# Nanobody substitutions against an Amycolatopsis carrier domain-containing protein

## The starting design

The starting design was a 126-residue nanobody (VHH) modelled against a carrier domain-containing protein from Amycolatopsis. All structures and binding effects described here were computed, not measured. Residues are numbered sequentially along each chain, not by an antibody numbering scheme.

Target sequence: MSHGEHAPADRQDLDGLVIGIWRDVLSGPVGPDDDFFALGGDSIKAGQIVARLRKQARTGLSLAEFLAEVSTPRELAALVRARAV

Starting nanobody: QVQLQESGGGLVQAGGSLRLSCAASGSSFVILSMGWYRQAPGKEREFVAGIDIRGIINYADSVKGRFTISRDNAKNTVYLQMNSLKPEDTAVYYCAVFVVRYDDDTGIVYPEYDYWGQGTQVTVSS

The two are predicted to dock like this:
């Protein structure tokens, strides 16, 4: 069980959090390297993912950054980590 | 909500160059793609060039090698560099942007929508 440490535990749990959000929003199975648009993603679902992730991971991720730079859950997690300074 | 400001049209001799720009302004939107269409008298509006949010570019065959599209994401602005202009390029050029709007406070995302500029005349004389 994590100690609730906000920095290291958040980074270790982030991939699971991202995948969970994608599964919920896309209503289906999601692997870490699955392509967002191939899974039936669109800009509305992208907005739902960004909104949830901003709240749950307390990140400043924007919808524009998601749409421009993210194809997979792994890439999203990496982008969120890169912004956590 | 989104406003487009086009500039750069005008009269030019064949073989000359013009640069069009189109700036999108407003709040709480994301540009999915930006591009240019043109309409000559008596003809249907046709695609000229487009660039999407990831930087993927498409050109109409009639302008390949002569026109170059580019964008400045920080300014929400698209540019069309038109070189080696021909009389056949004479048309009204329209900026078009494909946009997602959202509510900053609630995070609600609205369906995509196309915004069109008022058009700018390009006239290429012999």
């Amino acid at each position: 069980m994590s100690h609730g440490e906000h920095a290291p535990a958040d980074r270790q749990d982030l991939d699971g959090l991202v995948i969970g959000i994608w599964r919920d929003v896309l209503s289906g199975p999601v692997g870490p390297d699955d392509d967002f648009f191939a899974l039936g993603g669109d800009s509305i679902k992208a907005g739902q993912i960004v909104a949830r992730l901003r709240k749950q991971a307390r990140t400043g991720l924007s919808l524009a950054e998601f749409l421009a730079e993210v194809s997979t859950p792994r890439e999203l997690a990496a982008l969120v980590r890169a912004r956590a300074v | 909500q989104v406003q487009l400001q086009e500039s750069g049209g005008g009269l030019v001799q064949a073989g000359g160059s013009l640069r069009l720009s189109c700036a999108a302004s407003g709040s709480s939107f994301v540009i999915l793609s930006m591009g240019w269409y043109r309409q000559a008298p008596g003809k249907e509006r046709e695609f000229v060039a487009g660039i999407d949010i990831r930087g993927i570019i498409n050109y109409a065959d009639s302008v390949k090698g002569r026109f170059t599209i580019s964008r400045d994401n920080a300014k929400n602005t698209v540019y069309l560099q038109m070189n080696s202009l021909k009389p056949e390029d004479t048309a009204v050029y329209y900026c078009a942007v494909f946009v997602v709007r959202y509510d900053d406070d609630t995070g609600i995302v609205y369906p995509e929508y196309d915004y069109w500029g008022q058009g700018t005349q390009v006239t290429v004389s012999s």

The nanobody sat across two helical patches. On one, its Val30 (CDR1) lay against target Leu63 and Ala64, and its Ile53 (CDR2) against Leu67 and Ala68. Binder Arg54 (CDR2) also rested on Ala68 and hydrogen-bonded to target Ser71 and the backbone of Leu67 and Val70. CDR3 covered the other patch: Val109 met target Ile44 and Gly47, while Val100 and Glu112 met Ser43, the glutamate through a hydrogen bond. Both chains have an arginine at position 54.

## D104Q

The D104Q substitution was predicted to leave affinity about the same. In CDR3, Asp104 had made no stable contact, whereas the longer, uncharged glutamine reached target Arg54. Binder Tyr102 also settled against Leu63, but Val100 left Ser43 and Glu112 lost its hydrogen bond there. Gains and losses may have cancelled, and the starting sequence remained the working design.

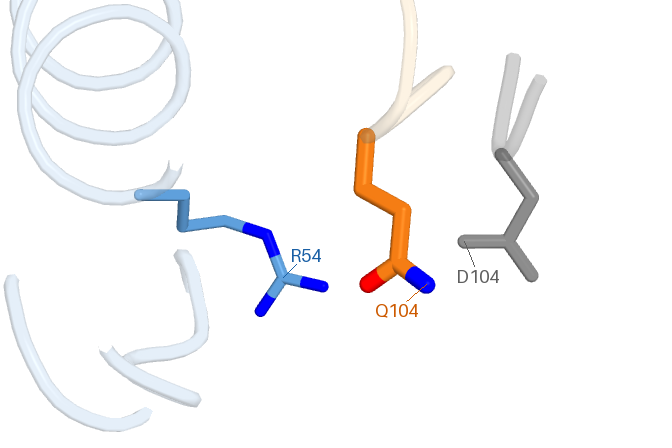
D104Q beside target Arg54, with the old side chain in gray, the new one in orange and target residues in blue. Throughout, dashed lines are the polar contacts of just the one model drawn; the discussion ignores those that don't recur across predictions.

## V30I+V109G

The V30I+V109G mutant was flagged as a probably looser binder than the working design. It could not be placed reliably on the target. Isoleucine added bulk where Val30 met Leu63 and Ala64, while glycine removed the side chain that had covered Ile44 and Gly47. Either could have disturbed the nonpolar fit, and the pair was dropped.

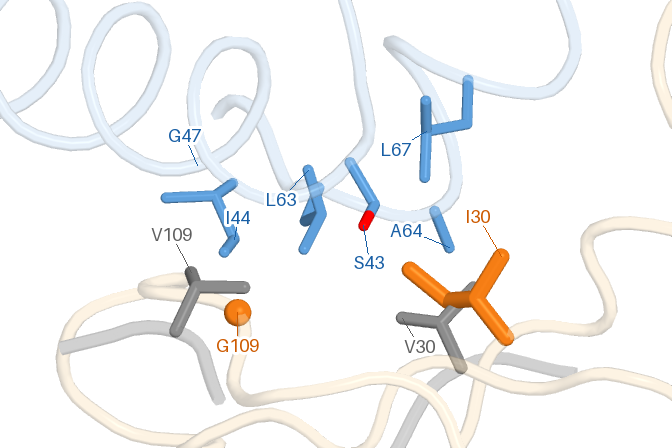
V30I+V109G with target Ser43, Ile44, Gly47, Leu63, Ala64 and Leu67.

## I53M+V109Y

With I53M+V109Y, interaction with the target was predicted to be disfavoured. No dependable binding position emerged. Flexible methionine replaced the branched Ile53 over Leu67 and Ala68, and a large aromatic ring replaced Val109 over Ile44 and Gly47. Both sites may need a particular shape as well as hydrophobicity. Neither substitution was kept.

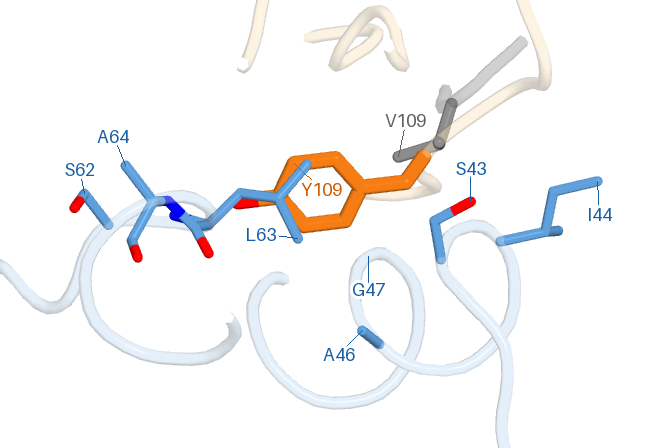
V109Y overlaid on the working design's pose, near target Ser43, Ile44, Gly47 and Leu63.

## V30I+V100L+Y102F+P111R

For V30I+V100L+Y102F+P111R, the computed verdict was worse binding. The mutant's placement was uncertain. It enlarged the valines facing Leu63 and Ala64 (Val30) and Ser43 (Val100), removed the hydroxyl from Tyr102 at the edge of Leu63, and put a charge where Pro111 had grazed Ile44. Losing proline may also have loosened CDR3. No single cause could be assigned, and the set was discarded.

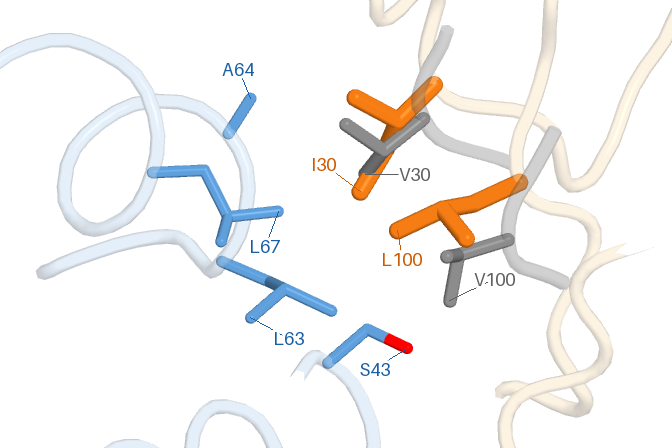
V30I and V100L with target Ser43, Leu63, Ala64 and Leu67.

## R54Y+V100I+Y110Q+E112S

The R54Y+V100I+Y110Q+E112S substitutions reduced predicted affinity. The model found no trustworthy arrangement of the two chains. Tyrosine lacks the multiple donors with which binder Arg54 had bonded to Leu67, Val70 and Ser71, one plausible cost. The CDR3 substitutions also altered Val100 and Glu112, both partners of Ser43, and Tyr110, which had brushed Ile44. The working design stayed as it was.

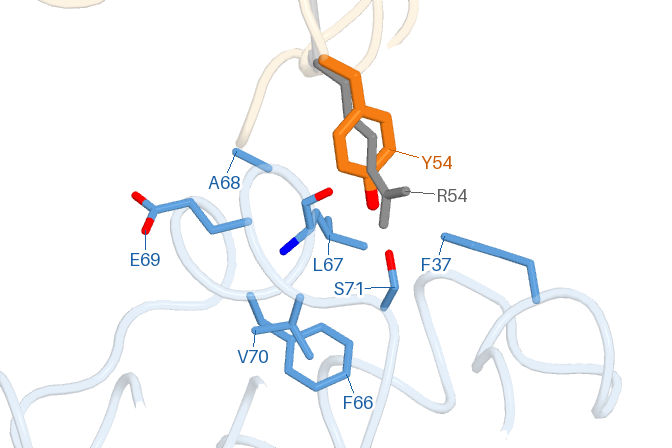
R54Y overlaid on the working design's pose, near target Phe37, Leu67, Ala68, Val70 and Ser71.

## I56N+F98K

I56N+F98K came out as probably tighter than the working design. Position 56 in CDR2 and position 98 in CDR3 each went from hydrophobic to polar, and neither held a lasting target contact before or after. The only gain was binder Val109 reaching Ser43, so the effect may have been indirect, through loop shape. This mutant became the working design.

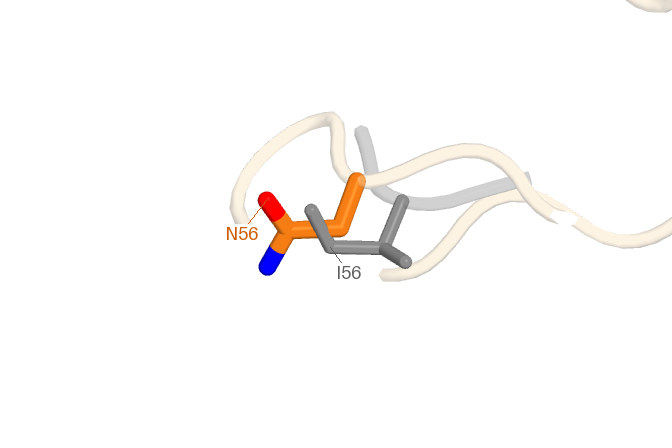
I56N, with no target residue close enough to be drawn.

## S28G+Y102W+D104Q+Y113E

In the S28G+Y102W+D104Q+Y113E mutant, the modelled interaction with the target was favoured. Tyr102 had no persistent contact in the working design, but Trp102 spread across target Gly47, Val50, Arg54, Ser62 and Leu63 and hydrogen-bonded to the Gly47 backbone. An indole suits such a site, offering both a broad nonpolar face and an NH donor.

Unlike the aspartate, Gln104 lay against target Arg54 and hydrogen-bonded to it. Binder Ile53 gained Ala64 and the Asp105 backbone bonded to Lys55, while Val109 lost a contact with Leu63. Positions 28 and 113 stayed off the interface. The contacts suggested a role for tryptophan, but it was not tested alone. All four substitutions were carried forward.

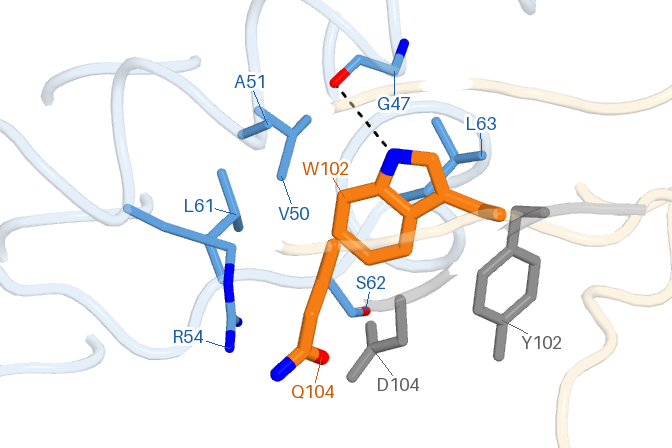
Y102W and D104Q with target Gly47, Val50, Ala51, Arg54, Ser62 and Leu63.

## I53R

For I53R, predicted binding worsened sharply. Ile53 had sat on the nonpolar Ala64, Leu67 and Ala68, and with arginine there the complex no longer settled into a credible structure. A long, charged side chain probably fitted this patch poorly and was costly to strip of water. Isoleucine was retained.

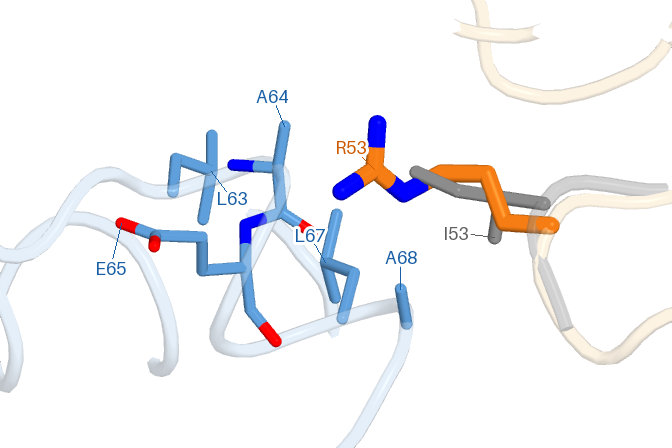
I53R overlaid on the working design's pose, near target Leu63, Ala64, Glu65, Leu67 and Ala68.

## L32P+G107L

The L32P+G107L substitutions were predicted to lower affinity. In CDR1, Pro32 only skimmed Leu67, as leucine had, along with Ser43. In CDR3, Gly107 had lain lightly along Ile44, Gly47, Gln48 and Ala51, and Leu107 pressed on Ala51. Binder Val109 gained Gly47 and Glu112 bonded to Ser43, but Trp102 lost both its contact and its hydrogen bond with Gly47, and Ile53 lost Ala64. Added bulk may have shifted CDR3, though proline could also have contributed. The pair was not adopted.

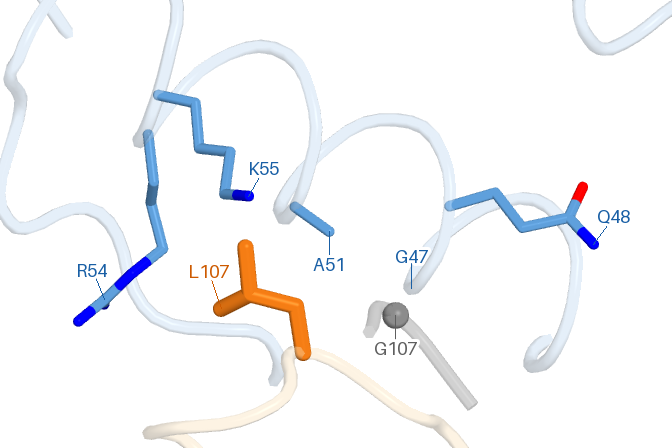
G107L with target Gly47, Gln48, Ala51, Arg54 and Lys55.

## V99G

V99G was flagged as probably binding more tightly than the working design. Neither valine nor glycine at this CDR3 position engaged the target, so contacts did not explain the gain. Glycine might have let the loop take a less strained shape. The substitution joined the working design.

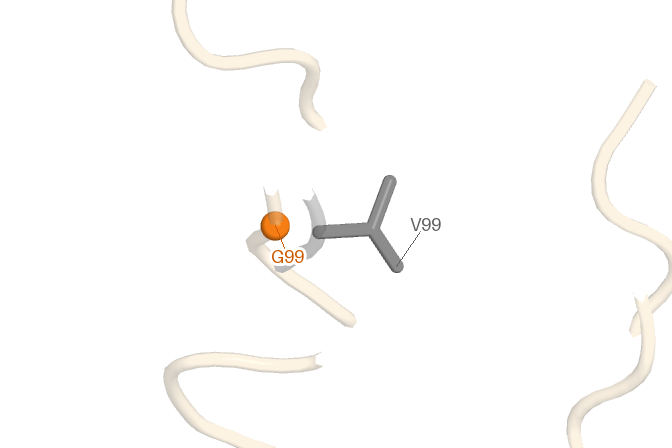
V99G, with no target residue within drawing range.

## V109M

Under V109M, the computed interaction was strongly disfavoured. Val109 had rested on Ile44 alone. Methionine reached Ser43 and Leu63 as well, but binder Trp102 lost its contacts with target Arg54 and Ser62. The longer side chain may have crowded the tryptophan, so that extra contact at one position cost a better fit at another. Valine stayed.

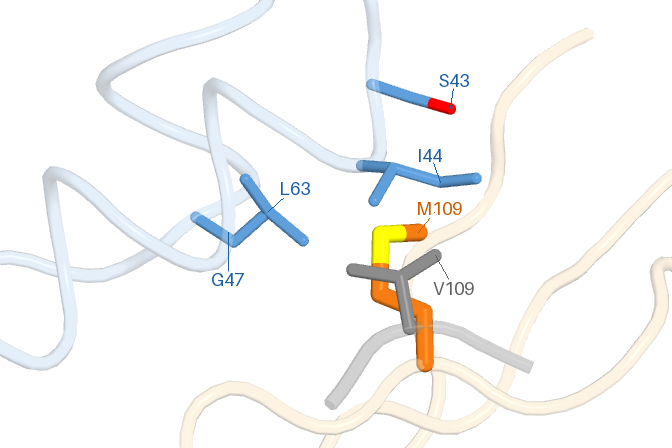
V109M with target Ser43, Ile44, Gly47 and Leu63.

## I53L+V100Y+G107A+V109P

The verdict on I53L+V100Y+G107A+V109P was much worse predicted binding. No convincing complex was obtained. Leucine moved the branch point of the side chain facing Ala64, Leu67 and Ala68, and tyrosine added a ring where Val100 had grazed Leu63. Alanine and proline restricted the CDR3 backbone alongside the helix bearing Ile44 and Gly47. These effects could not be separated, and none of the substitutions was kept.

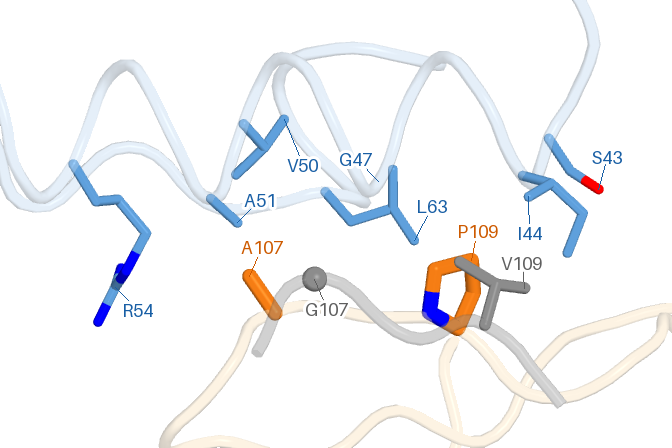
V109P and G107A with target Ser43, Ile44, Gly47, Val50, Ala51 and Leu63.

## I53V

The I53V substitution reduced predicted affinity. Valine, one carbon smaller, still met Leu67 and Ala68 but no longer reached Ala64. Alongside the arginine result and the methionine and leucine combinations, this suggested that the patch rewards isoleucine's particular length and branching. Ile53 remained in the working design.

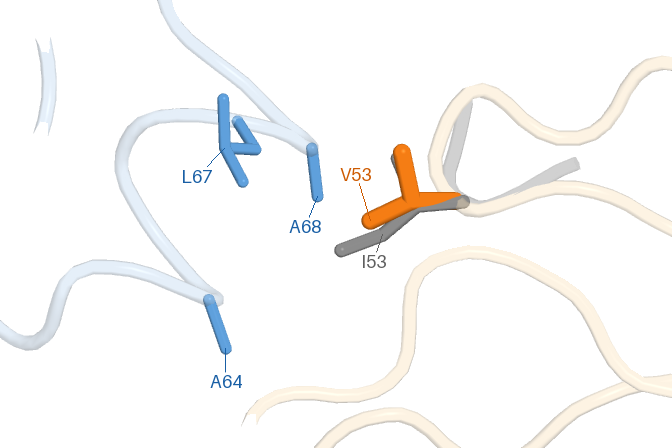
I53V with target Ala64, Leu67 and Ala68.

## V30Y+G107A

V30Y+G107A was flagged as probably far looser than the working design. Its position on the target was unresolved. Tyrosine may have been too large for the space Val30 filled against Leu63 and Ala64, while alanine added a methyl group where Gly107 ran close to the helix around Gly47 and Ala51. Either could have held the chains apart, and both were set aside.

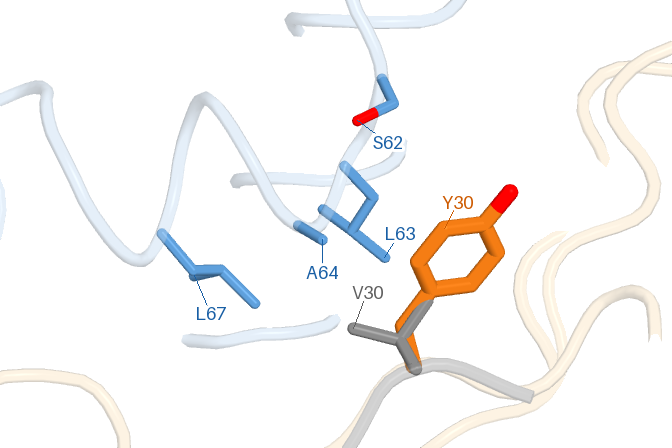
V30Y with target Ser62, Leu63, Ala64 and Leu67.

## R54Q+T106D+G107K+V109T

With R54Q+T106D+G107K+V109T, the interaction was expected to be heavily disfavoured. The binding geometry could not be established. Glutamine is shorter than binder Arg54 and uncharged, so it probably could not reproduce the bonds to Leu67, Val70 and Ser71. In CDR3, charges replaced Thr106 and Gly107 near Ala51, and threonine put a hydroxyl where Val109 had met nonpolar Ile44. Any of these could have mattered, and the mutant was dropped.

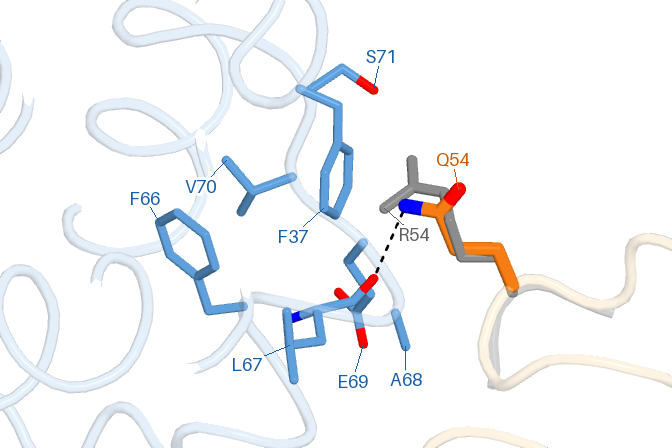
R54Q overlaid on the working design's pose, near target Phe37, Leu67, Ala68, Val70 and Ser71.

## Q104S

For Q104S, predicted binding held roughly steady. Serine still touched target Arg54 but lacked the hydrogen bond that Gln104 had made. That bond therefore seemed to add little, perhaps because water competes for it. The working design kept glutamine.

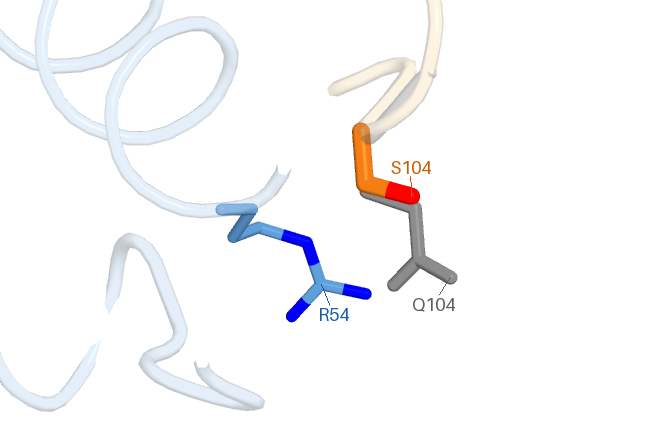
Q104S beside target Arg54.

## N58D+W102Y+Q104E+I108T

The N58D+W102Y+Q104E+I108T substitutions greatly reduced predicted affinity. Tyr102 kept Gly47 and Leu63 but gave up the tryptophan's contacts with target Val50, Ala51, Arg54 and Ser62, along with its hydrogen bond to the Gly47 backbone. Glu104 formed a salt bridge with target Arg54 in place of the glutamine's hydrogen bond, without rescuing the mutant. Positions 58 (CDR2) and 108 (CDR3) had no regular contact before or after. The smaller ring was a plausible cause, though not isolated, and the set was discarded.

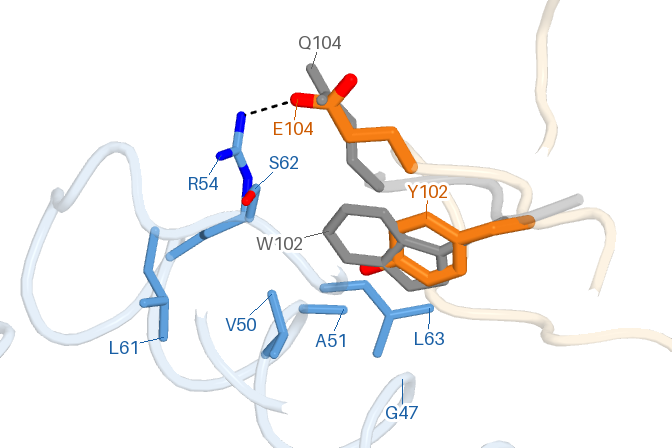
W102Y and Q104E with target Gly47, Val50, Ala51, Arg54, Ser62 and Leu63.

## The final design

The best design overall carried S28G+I56N+F98K+V99G+Y102W+D104Q+Y113E. It was predicted to bind far better than the starting nanobody, and its interface was modelled with confidence.

Final nanobody: QVQLQESGGGLVQAGGSLRLSCAASGSGFVILSMGWYRQAPGKEREFVAGIDIRGNINYADSVKGRFTISRDNAKNTVYLQMNSLKPEDTAVYYCAVKGVRWDQDTGIVYPEEDYWGQGTQVTVSS

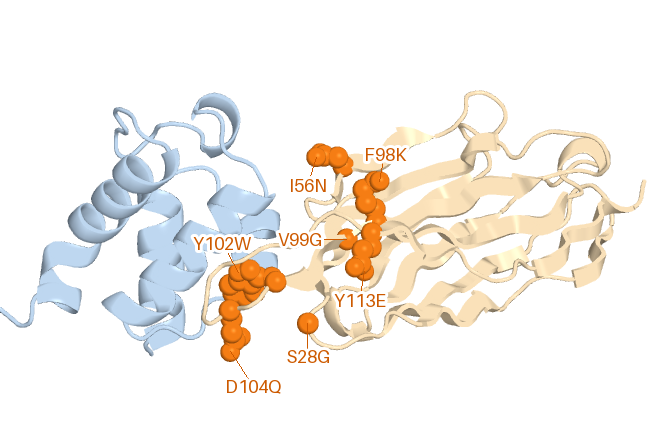
The whole final complex, with the target in pale blue, the binder in pale orange and side chains that differ from the start as orange spheres.

## What the target wants from a binder

The predictions favoured closely fitted nonpolar side chains at the core: valine at binder position 30 against Leu63 and Ala64, isoleucine at 53 across Ala64, Leu67 and Ala68, and valine at 109 on Ile44. They also favoured tryptophan at 102, spanning Gly47, Val50, Ala51, Arg54, Ser62 and Leu63 and bonding to the Gly47 backbone. Arginine at binder 54 supplied hydrogen bonds to Leu67, Val70 and Ser71, and the Asp105 backbone added one to Lys55. Position 104, facing target Arg54, accepted glutamine or serine about equally. Away from the interface, glycine at 99 helped, as did Asn56 and Lys98 as a pair.

The clearest things to avoid, each predicted to weaken binding on its own, were arginine or valine at 53 and methionine at 109. The predictions also went against enlarging Val30 or Gly107, replacing binder Arg54 and shrinking Trp102, although those changes were tested only in combinations.